Client: The target is a four-helix bundle protein from Nostocales, possibly just one domain of it: MSVPSNIAEGYGRVHKAEYVRFLQIALGSLRELDTQLIIAKEVGLANPELFTSVMNEVDEMQKIMVATLQKVQNN

The starting binder is an antibody Fv: VH: EVQLVESGGGLVQPGGSLRLSCAASGFTLFIFFMNWVRQAPGKGLEWVGFIINVLNGSTTEYSTSVKGRFTISRDNSKNTLYLQMNSLRAEDTAVYYCARLGDILAPGFWGQGTLVTVSS VL: DIQMTQSPSSLSASVGDRVTITCRASSSVALLHWYQQKPGKAPKLLIYDASTLASGVPSRFSGSGSGTDYTLTISSLQPEDFATYYCQQSDSPLSTFGQGTKLEIK

Backbone model:
């Protein structure tokens, strides 16, 4: 193991942690939005069918984020 | 049907500014991560930056070639993404694409592109 | 930045040929994607996460590799496959594309 190899690995680890942090913050925001949409639908703020498409999109994006985080964190 | 339509390209002098638009239809723009990618004439693809939604707004990241000069934003009421380009250089001449990120945040949906030419 | 180098830069092939294109990263990456682009058109996602076919992509396309060395294979070339192909890494904060491989009809 050469010194350049160790330096490159350390550099990559710092940038990976920053990327993971951004993705985690975004996932948290999506989870909060999902909760807000559920509450808004249940208290009748608008026609329930208007929420369905947006809630499905939020669910899709959450799944994408979870899968991406797992891939980035485990590699 | 997901569609992305870029507009606002044109001829601009070095040092000038230009704002590109990306009108989205078939999905709710602010929910998904969006990307700008450019392609100089006869050259390959170059990532420009992305925008993600967070609790109190949006977070952006940019390639080193444009950071400090370009700004990505969106207007949720118009379902439209923007790229503000300042301090333009000849090297910024390219077709600019917007893209919606899909699985594993790979850009899976692309617009047709809009040409920006930076020339005296 | 992680540099992505594709080989070859261009190649000529005939319908029915097996074609292999390589992509080498300057340091190890985990999120590697492949795109097809035809003249005057936007890129199209073919393969994401090294080997998973995007929706609607024919099974003659396949991807493999890990770390720094990745390949895209077209098992039996069709007329609509003549295009330029790009790889992209997206597991660093600064995403980068390869320089492209132009596949032409012989």
């Amino acid at each position: 193991m050469s010194v350049p190899s160790n330096i490159a690995e350390g550099y990559g680890r710092v940038h990976k942690a920053e990327y993971v942090r951004f993705l985690q913050i975004a996932l948290g925001s999506l989870r909060e939005l999902d909760t807000q949409l559920i509450i808004a639908k249940e208290v009748g703020l608008a026609n329930p069918e208007l929420f369905t498409s947006v809630m499905n999109e939020v669910d899709e994006m959450q799944k994408i984020m979870v899968a991406t985080l797992q891939k980035v964190q485990n590699n | 049907e997901v569609q992305l339509v870029e507009s606002g390209g044109g001829l601009v002098q070095p040092g000038g500014s230009l704002r590109l638009s990306c009108a989205a239809s078939g999905f709710t723009l602010f929910i998904f991560f969006m990307n700008w990618v450019r392609q100089a004439p006869g050259k390959g693809l170059e990532w420009v930056g992305f925008i993600i939604n967070v609790l109190n707004g949006s977070t952006t990241e940019y390639s080193t070639s444009v950071k400090g000069r370009f700004t990505i934003s969106r207007d949720n009421s118009k379902n439209t993404l923007y790229l503000q380009m300042n301090s333009l250089r000849a090297e910024d001449t390219a077709v600019y694409y917007c893209a919606r990120l899909g699985d594993i945040l790979a850009p899976g949906f692309w617009g047709q592109g809009t040409l920006v030419t930076v020339s005296s | 930045d992680i540099q992505m180098t594709q080989s070859p830069s261009s190649l000529s092939a005939s319908v029915g040929d097996r074609v292999t294109i390589t992509c080498r990263a300057s340091s190890s990456v985990a999120l590697l994607h492949w795109y097809q682009q035809k003249p005057g058109k936007a890129p199209k996602l073919l393969i994401y996460d090294a080997s998973t076919l995007a929706s609607g992509v024919p099974s003659r396309f396949s991807g493999s590799g890990s770390g720094t060395d990745y390949t895209l294979t077209i098992s039996s070339l069709q007329p609509e496959d003549f295009a330029t192909y790009y790889c992209q890494q997206s597991d660093s904060p600064l995403s980068t594309f390869g320089q492209g491989t132009k596949l032409e009809i012989k």

Where does it sit?

Consultant: Across a helical face. Numbering each chain sequentially, the heavy-chain loops cover the target's F22, A26 and the stretch from E57 to T68, while the light-chain loops reach its Y19, K71 and N75. All structures and binding outcomes here are computed, not measured.

Client: The first round combines heavy-chain I31→Y and I52→M with light-chain L31→E. What happens?

Consultant: Computed binding goes down sharply. The original residues rest against target E57 and V58, F22, and K71, respectively. The variant has no reliable placement, so its contacts are unknown and no one mutation can be blamed.

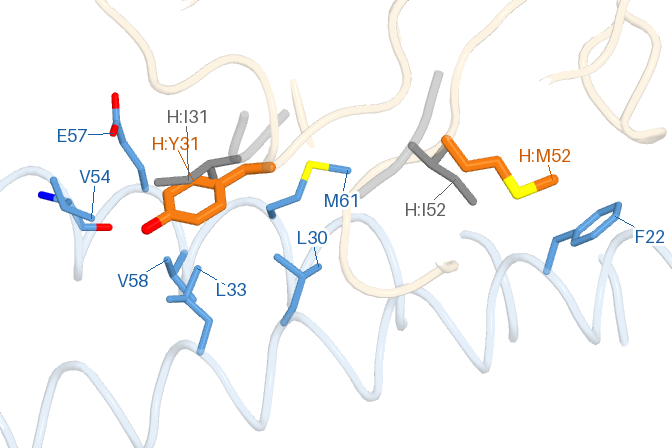
Heavy-chain I31→Y and I52→M overlaid on the earlier pose near target F22, E57 and V58, with old side chains gray, new ones orange and target residues blue. Only one of the repeated predictions is pictured each time, with dashes for its possible hydrogen bonds; some don't hold up in repeat predictions, and the text doesn't count them.

Client: What about heavy-chain T28→N and I31→W with light-chain D49→W?

Consultant: That design is far less likely to bind, by the model. Heavy-chain T28 hydrogen-bonds to target E57, I31 lies against E57 and V58, and light-chain D49 forms a salt bridge with target K71. Changing all three leaves no dependable pose. Both rounds enlarge heavy-chain I31, which suggests limited room, but neither isolates it.

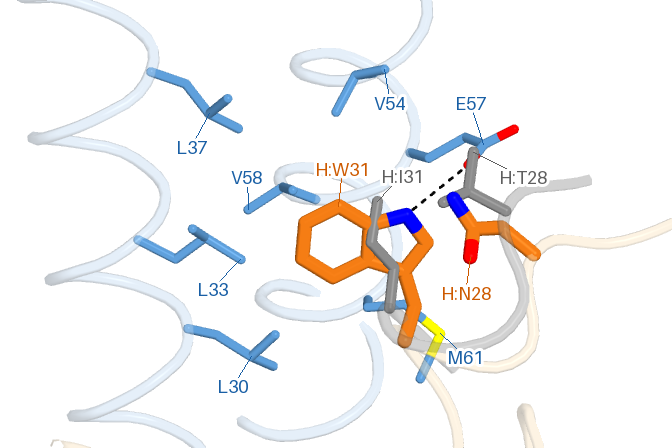
Heavy-chain I31→W and T28→N beside target V54, E57 and V58.

Client: And heavy-chain F32→L alone?

Consultant: It is predicted to be very harmful. The phenylalanine lies against target E57, E60 and M61, and with leucine the model finds no convincing arrangement. A broad, flat ring probably covers the methionine and the glutamates' carbon stems in a way a smaller, branched side chain cannot.

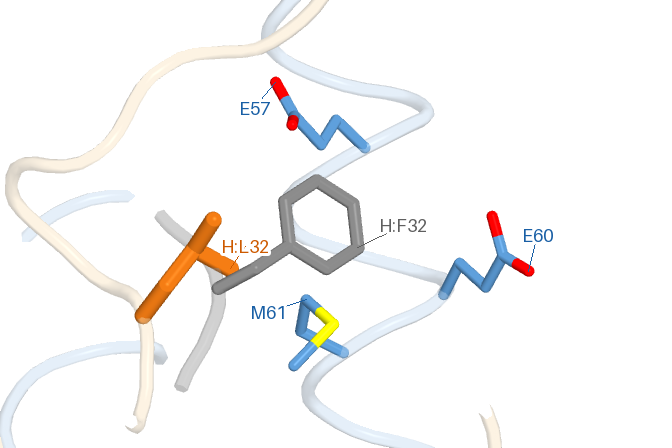
Heavy-chain F32→L with target E57, E60 and M61.

Client: How does light-chain L31→Y fare?

Consultant: Computed binding falls a long way. Leucine touches target K71, and tyrosine adds T68. However, heavy-chain F33 loses target A26, and heavy-chain L105 loses I64 and M65. The larger ring may disturb the seating of the heavy-chain loops, costing more than it adds.

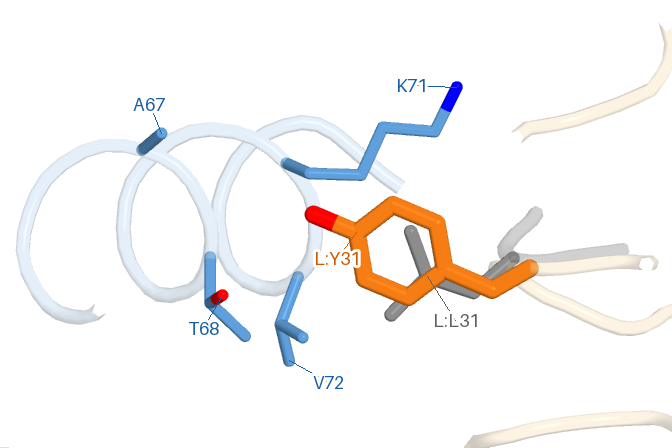
Light-chain L31→Y with target T68 and K71.

Client: Suppose light-chain L31→Y comes with light-chain P93→S and heavy-chain F50→Y?

Consultant: By the model, this is much less likely to bind. Light-chain L31 and P93 originally meet target K71 and Y19, while heavy-chain F50 has no lasting contact. The variant's position is uncertain. L31→Y could account for the drop, given its result alone.

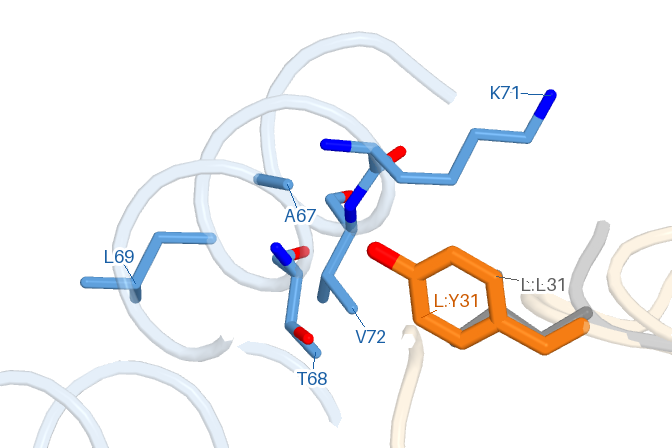
Light-chain L31→Y overlaid on the earlier pose near target T68, K71 and V72.

Client: What of heavy-chain F50→Y, G102→D and D103→N?

Consultant: The set is predicted to be harmless, with no gain. Position 50 stays clear of the target, and N103 gives up a faint touch on target I64. Where glycine grazed I64, D102 now puts a negative charge near target E60, and heavy-chain V54 loses target I25. The contacts don't explain why these apparent drawbacks go unpenalized.

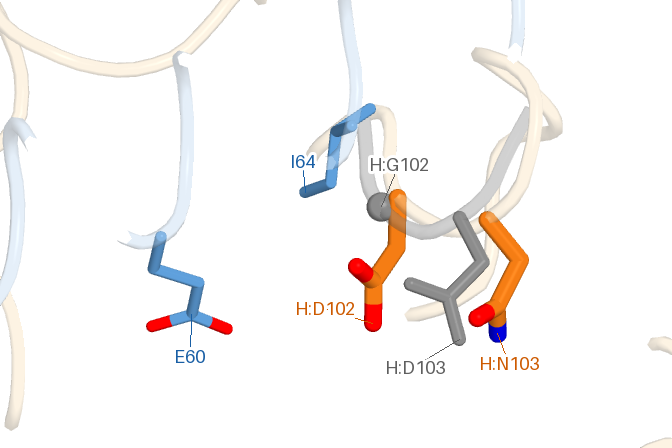
Heavy-chain G102→D and D103→N near target E60 and I64.

Client: What does heavy-chain I104→Y do?

Consultant: Computed binding goes up, and this becomes the working design. Isoleucine in this CDR-H3 position reaches only target A67, whereas tyrosine spans A67, T68 and K71. Its ring plausibly suits the small helix residues and the lysine's long carbon chain, outweighing heavy-chain L105's loss of target I64 and M65.

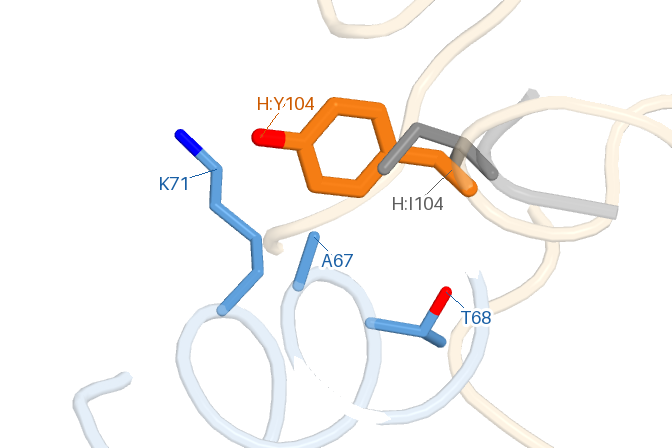
Heavy-chain I104→Y with target A67, T68 and K71.

Client: On that background, how about heavy-chain F33→V and I52→F with light-chain P93→L?

Consultant: The trio is predicted to be helpful and joins the working design. Heavy-chain F33 covered target L23, A26, M61 and M65, while valine only brushes the methionines. Heavy-chain position 52 extends from target F22 alone to F22, A26, L30 and M65. Light-chain L93 keeps target Y19 and adds F22.

Heavy-chain V54 also gains target L33, and heavy-chain L105 gains Y19 and I64. Shrinking one residue may let the new ring settle into this hydrophobic patch, though the credit cannot be divided.

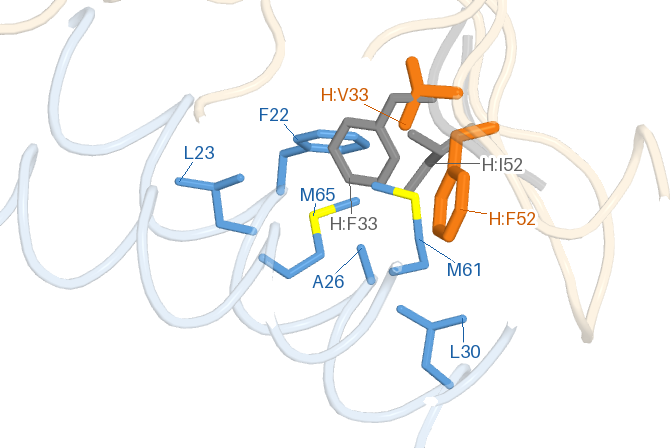
Heavy-chain I52→F and F33→V with target F22, A26, L30, M61 and M65.

Client: What comes of heavy-chain L105→S with light-chain D49→W and D91→L?

Consultant: Computed binding drops steeply from the working design's level. Heavy-chain L105 sits against target Y19, I64 and T68, light-chain D49 pairs with K71, and D91 skims Y19. No trustworthy pose emerges afterward. A small, polar serine would probably leave that largely nonpolar surface uncovered, but the other mutations may contribute.

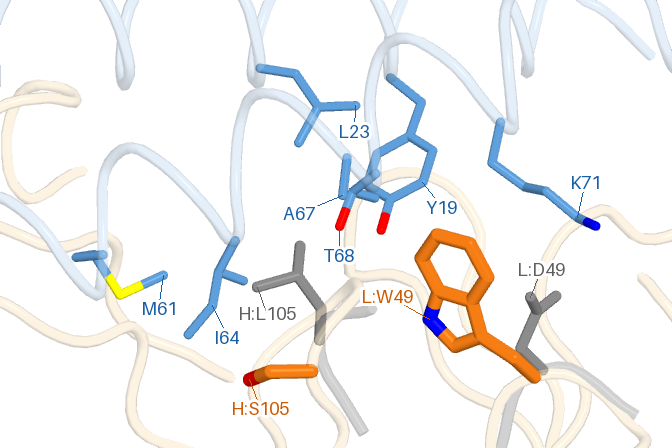
Heavy-chain L105→S and light-chain D49→W overlaid on the earlier pose near target Y19, I64, T68 and K71.

Client: And heavy-chain V54→M, T59→F and L105→V?

Consultant: The model makes this less likely to bind. Methionine keeps target S29 but trades L30 and L33 for F22, I25 and A26. Position 59 meets target F22 either way. V105 retains only target T68, and heavy-chain Y104 loses T68 and K71. Despite some gains elsewhere, the loosened CDR-H3 packing is a plausible cause.

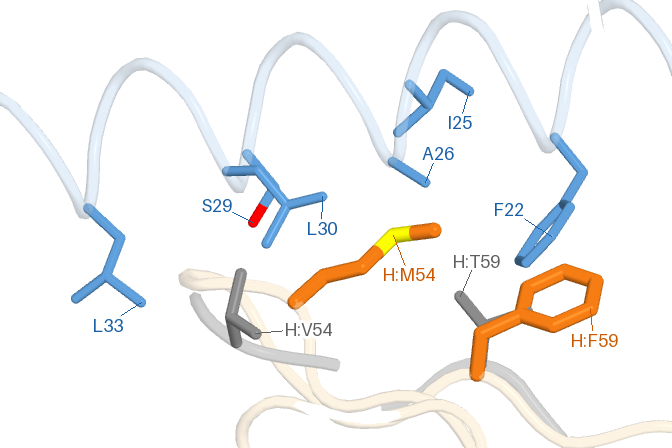
Heavy-chain V54→M and T59→F with target F22, A26, S29, L30 and L33.

Client: What about light-chain V29→I, A30→S and L94→R?

Consultant: Computed binding holds about level, so the working design stands. I29 now just grazes target N75, serine keeps alanine's contacts with K71 and N75, and position 94 has no stable contact before or after. These look like tolerant edge positions.

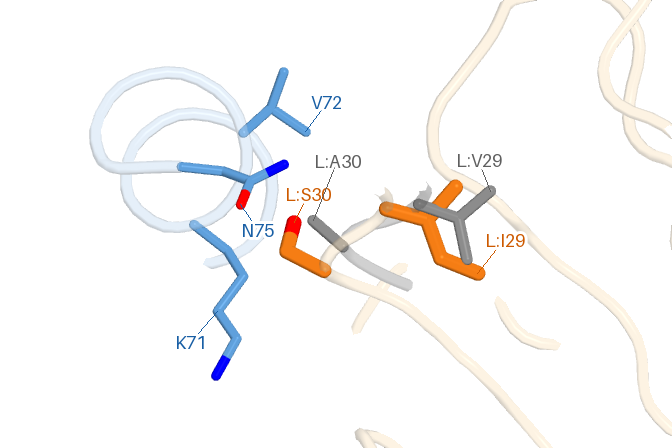
Light-chain A30→S and V29→I near target K71, V72 and N75.

Client: How do heavy-chain G102→I and light-chain S92→I and L93→I compare?

Consultant: They are about equally likely to bind, by the model, and are not kept. Heavy-chain position 102 still only skims target I64. Light-chain position 92 moves from brushing target Y19 to resting on H15, while 93 loosens its hold on Y19 and F22. Gains and losses may cancel.

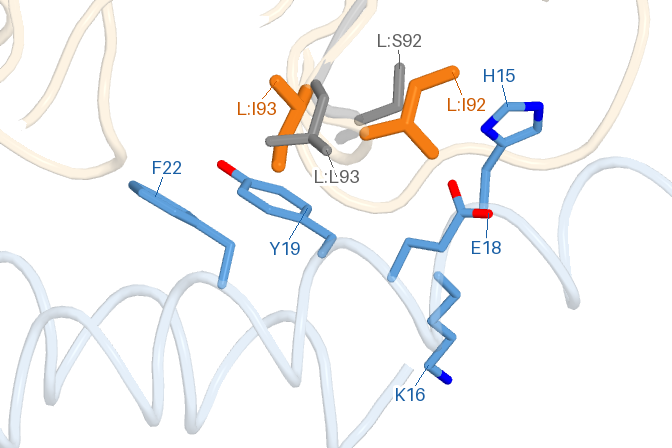
Light-chain L93→I and S92→I with target H15, E18, Y19 and F22.

Client: And light-chain D49→Y by itself?

Consultant: It is predicted to be harmless, though no improvement, so aspartate stays. The salt bridge to target K71 gives way to a hydrogen bond and packing against the same lysine. Apparently this position needs no negative charge if it can engage K71 another way.

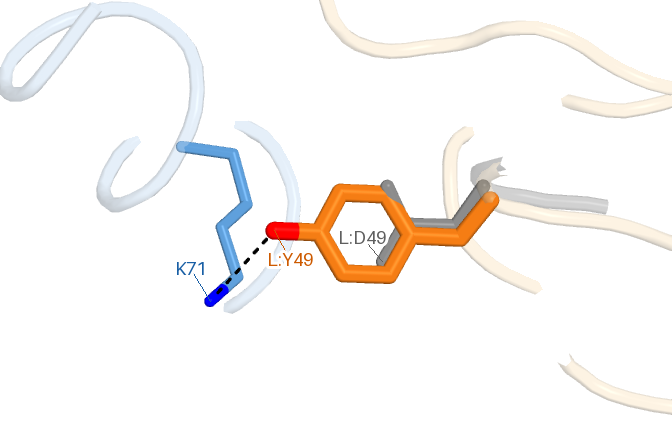
Light-chain D49→Y with target K71.

Client: What does heavy-chain A106→S change?

Consultant: Computed binding hardly moves. Neither residue makes sustained contact with the target, so the added hydroxyl presumably has no partner there. The working design keeps alanine.

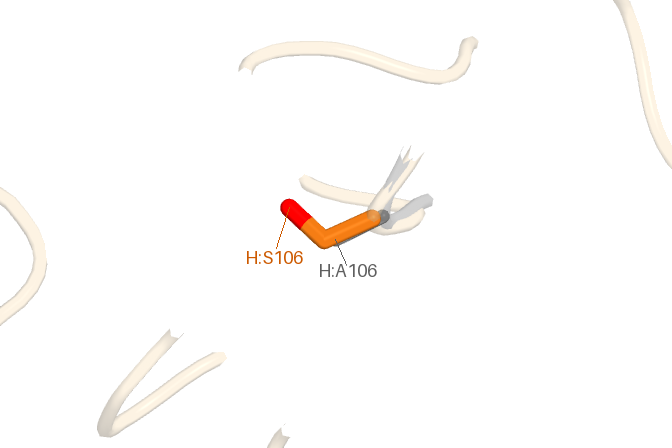
Heavy-chain A106→S, with no target residue close enough to draw.

Client: And heavy-chain G26→S?

Consultant: That mutation is predicted to be neutral and is not carried forward. Glycine and serine both make only glancing contact with target E57, probably too little to matter.

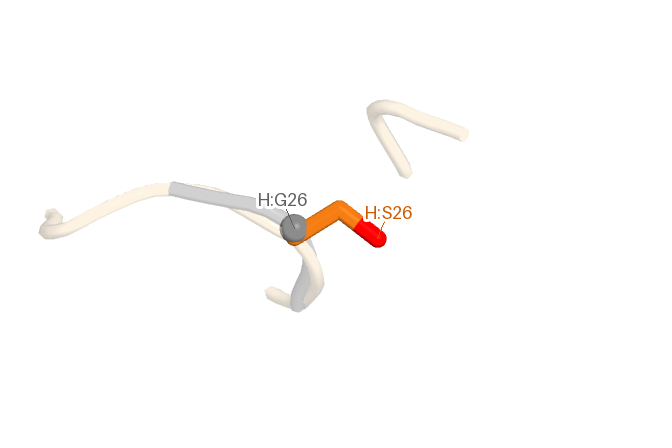
Heavy-chain G26→S, with no target residue near enough to show.

Client: Suppose heavy-chain L55→G joins light-chain A30→S and S92→T?

Consultant: Computed binding is about unchanged, as is the working design. Leucine lay against target S29, E32 and L33, while glycine instead makes a backbone hydrogen bond to S29, which may compensate. Light-chain S30 still meets target K71 and N75, and T92 lightly touches H15 and Y19.

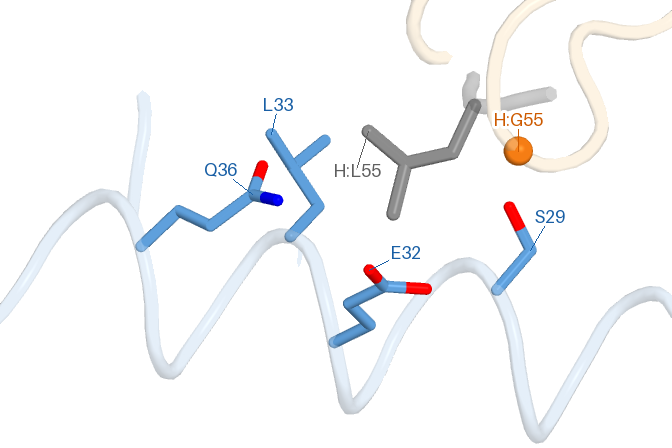
Heavy-chain L55→G with target S29, E32, L33 and Q36.

Client: What about heavy-chain F32→L with light-chain S28→F and D49→G?

Consultant: The combination is predicted to be strongly harmful. Heavy-chain L32 keeps target M61 but loses E57 and E60. Light-chain position 28 goes from grazing target N75 to contacting E9, and G49 cannot form the K71 salt bridge. The earlier single mutation makes F32→L a likely contributor.

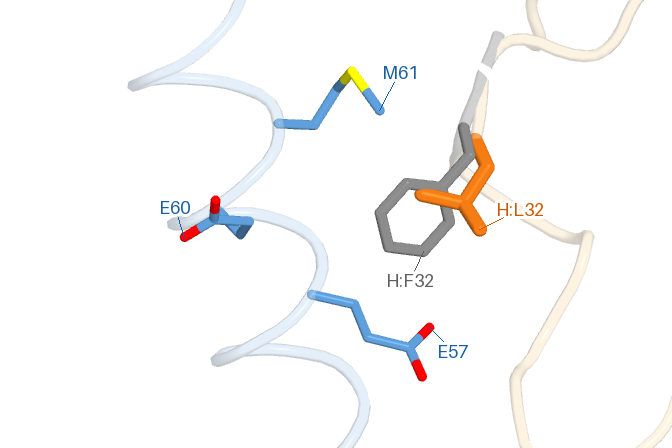
Heavy-chain F32→L beside target E57, E60 and M61.

Client: And heavy-chain F32→L with light-chain S28→L and D49→L?

Consultant: This is far less likely to bind, by the model. The binder shifts, neither heavy-chain L32 nor light-chain L28 keeps a steady contact, and heavy-chain T28 loses its backbone hydrogen bond to target E57. Light-chain L49 leans on target K71 without pairing with its charge. The missing phenylalanine is again a likely cause.

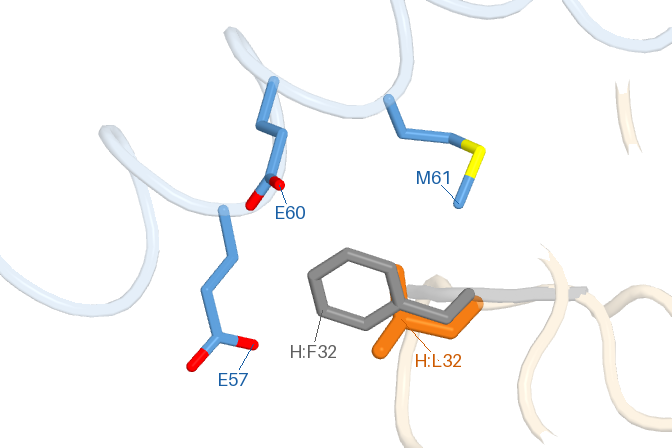
Heavy-chain F32→L near target E57, E60 and M61.

Client: Which design comes out best overall?

Consultant: The one carrying heavy-chain F33→V, I52→F and I104→Y with light-chain P93→L. By the model, it is far more likely to bind than the start, and its interface is confidently predicted. Its sequence is: VH: EVQLVESGGGLVQPGGSLRLSCAASGFTLFIFVMNWVRQAPGKGLEWVGFIFNVLNGSTTEYSTSVKGRFTISRDNSKNTLYLQMNSLRAEDTAVYYCARLGDYLAPGFWGQGTLVTVSS VL: DIQMTQSPSSLSASVGDRVTITCRASSSVALLHWYQQKPGKAPKLLIYDASTLASGVPSRFSGSGSGTDYTLTISSLQPEDFATYYCQQSDSLLSTFGQGTKLEIK

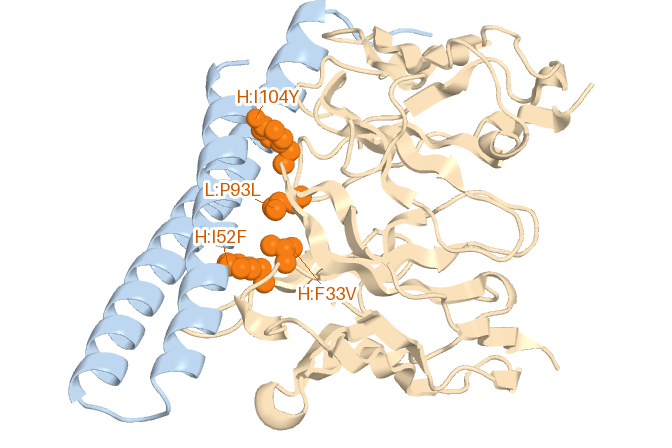
The final complex, with the target pale blue, the binder pale orange and side chains that differ from the start as orange spheres.

Client: So what does this target want from a binder?

Consultant: The predictions favor aromatic rings at three heavy-chain positions: F32 over target E57, E60 and M61, Y104 along A67, T68 and K71, and F52 among F22, A26, L30 and M65. The last is supported only in combination with a small heavy-chain V33 and light-chain L93.

Aliphatic side chains fill in around them: heavy-chain I31 at target E57 and V58, heavy-chain V54 at L30 and L33, heavy-chain L105 at Y19, I64 and T68, and light-chain L93 at Y19 and F22. Among the polar contacts, heavy-chain T28 hydrogen-bonds to target E57, heavy-chain R100 pairs with E60, and light-chain position 49 engages K71 through either aspartate or tyrosine.

The clearest things to avoid are leucine at heavy-chain 32 and tyrosine at light-chain 31. Enlarging heavy-chain I31 or shrinking heavy-chain L105 also looks unfavorable, though only from combined mutations. Peripheral changes offer little predicted gain, and a new contact seems worthwhile only when it outweighs the packing it disturbs.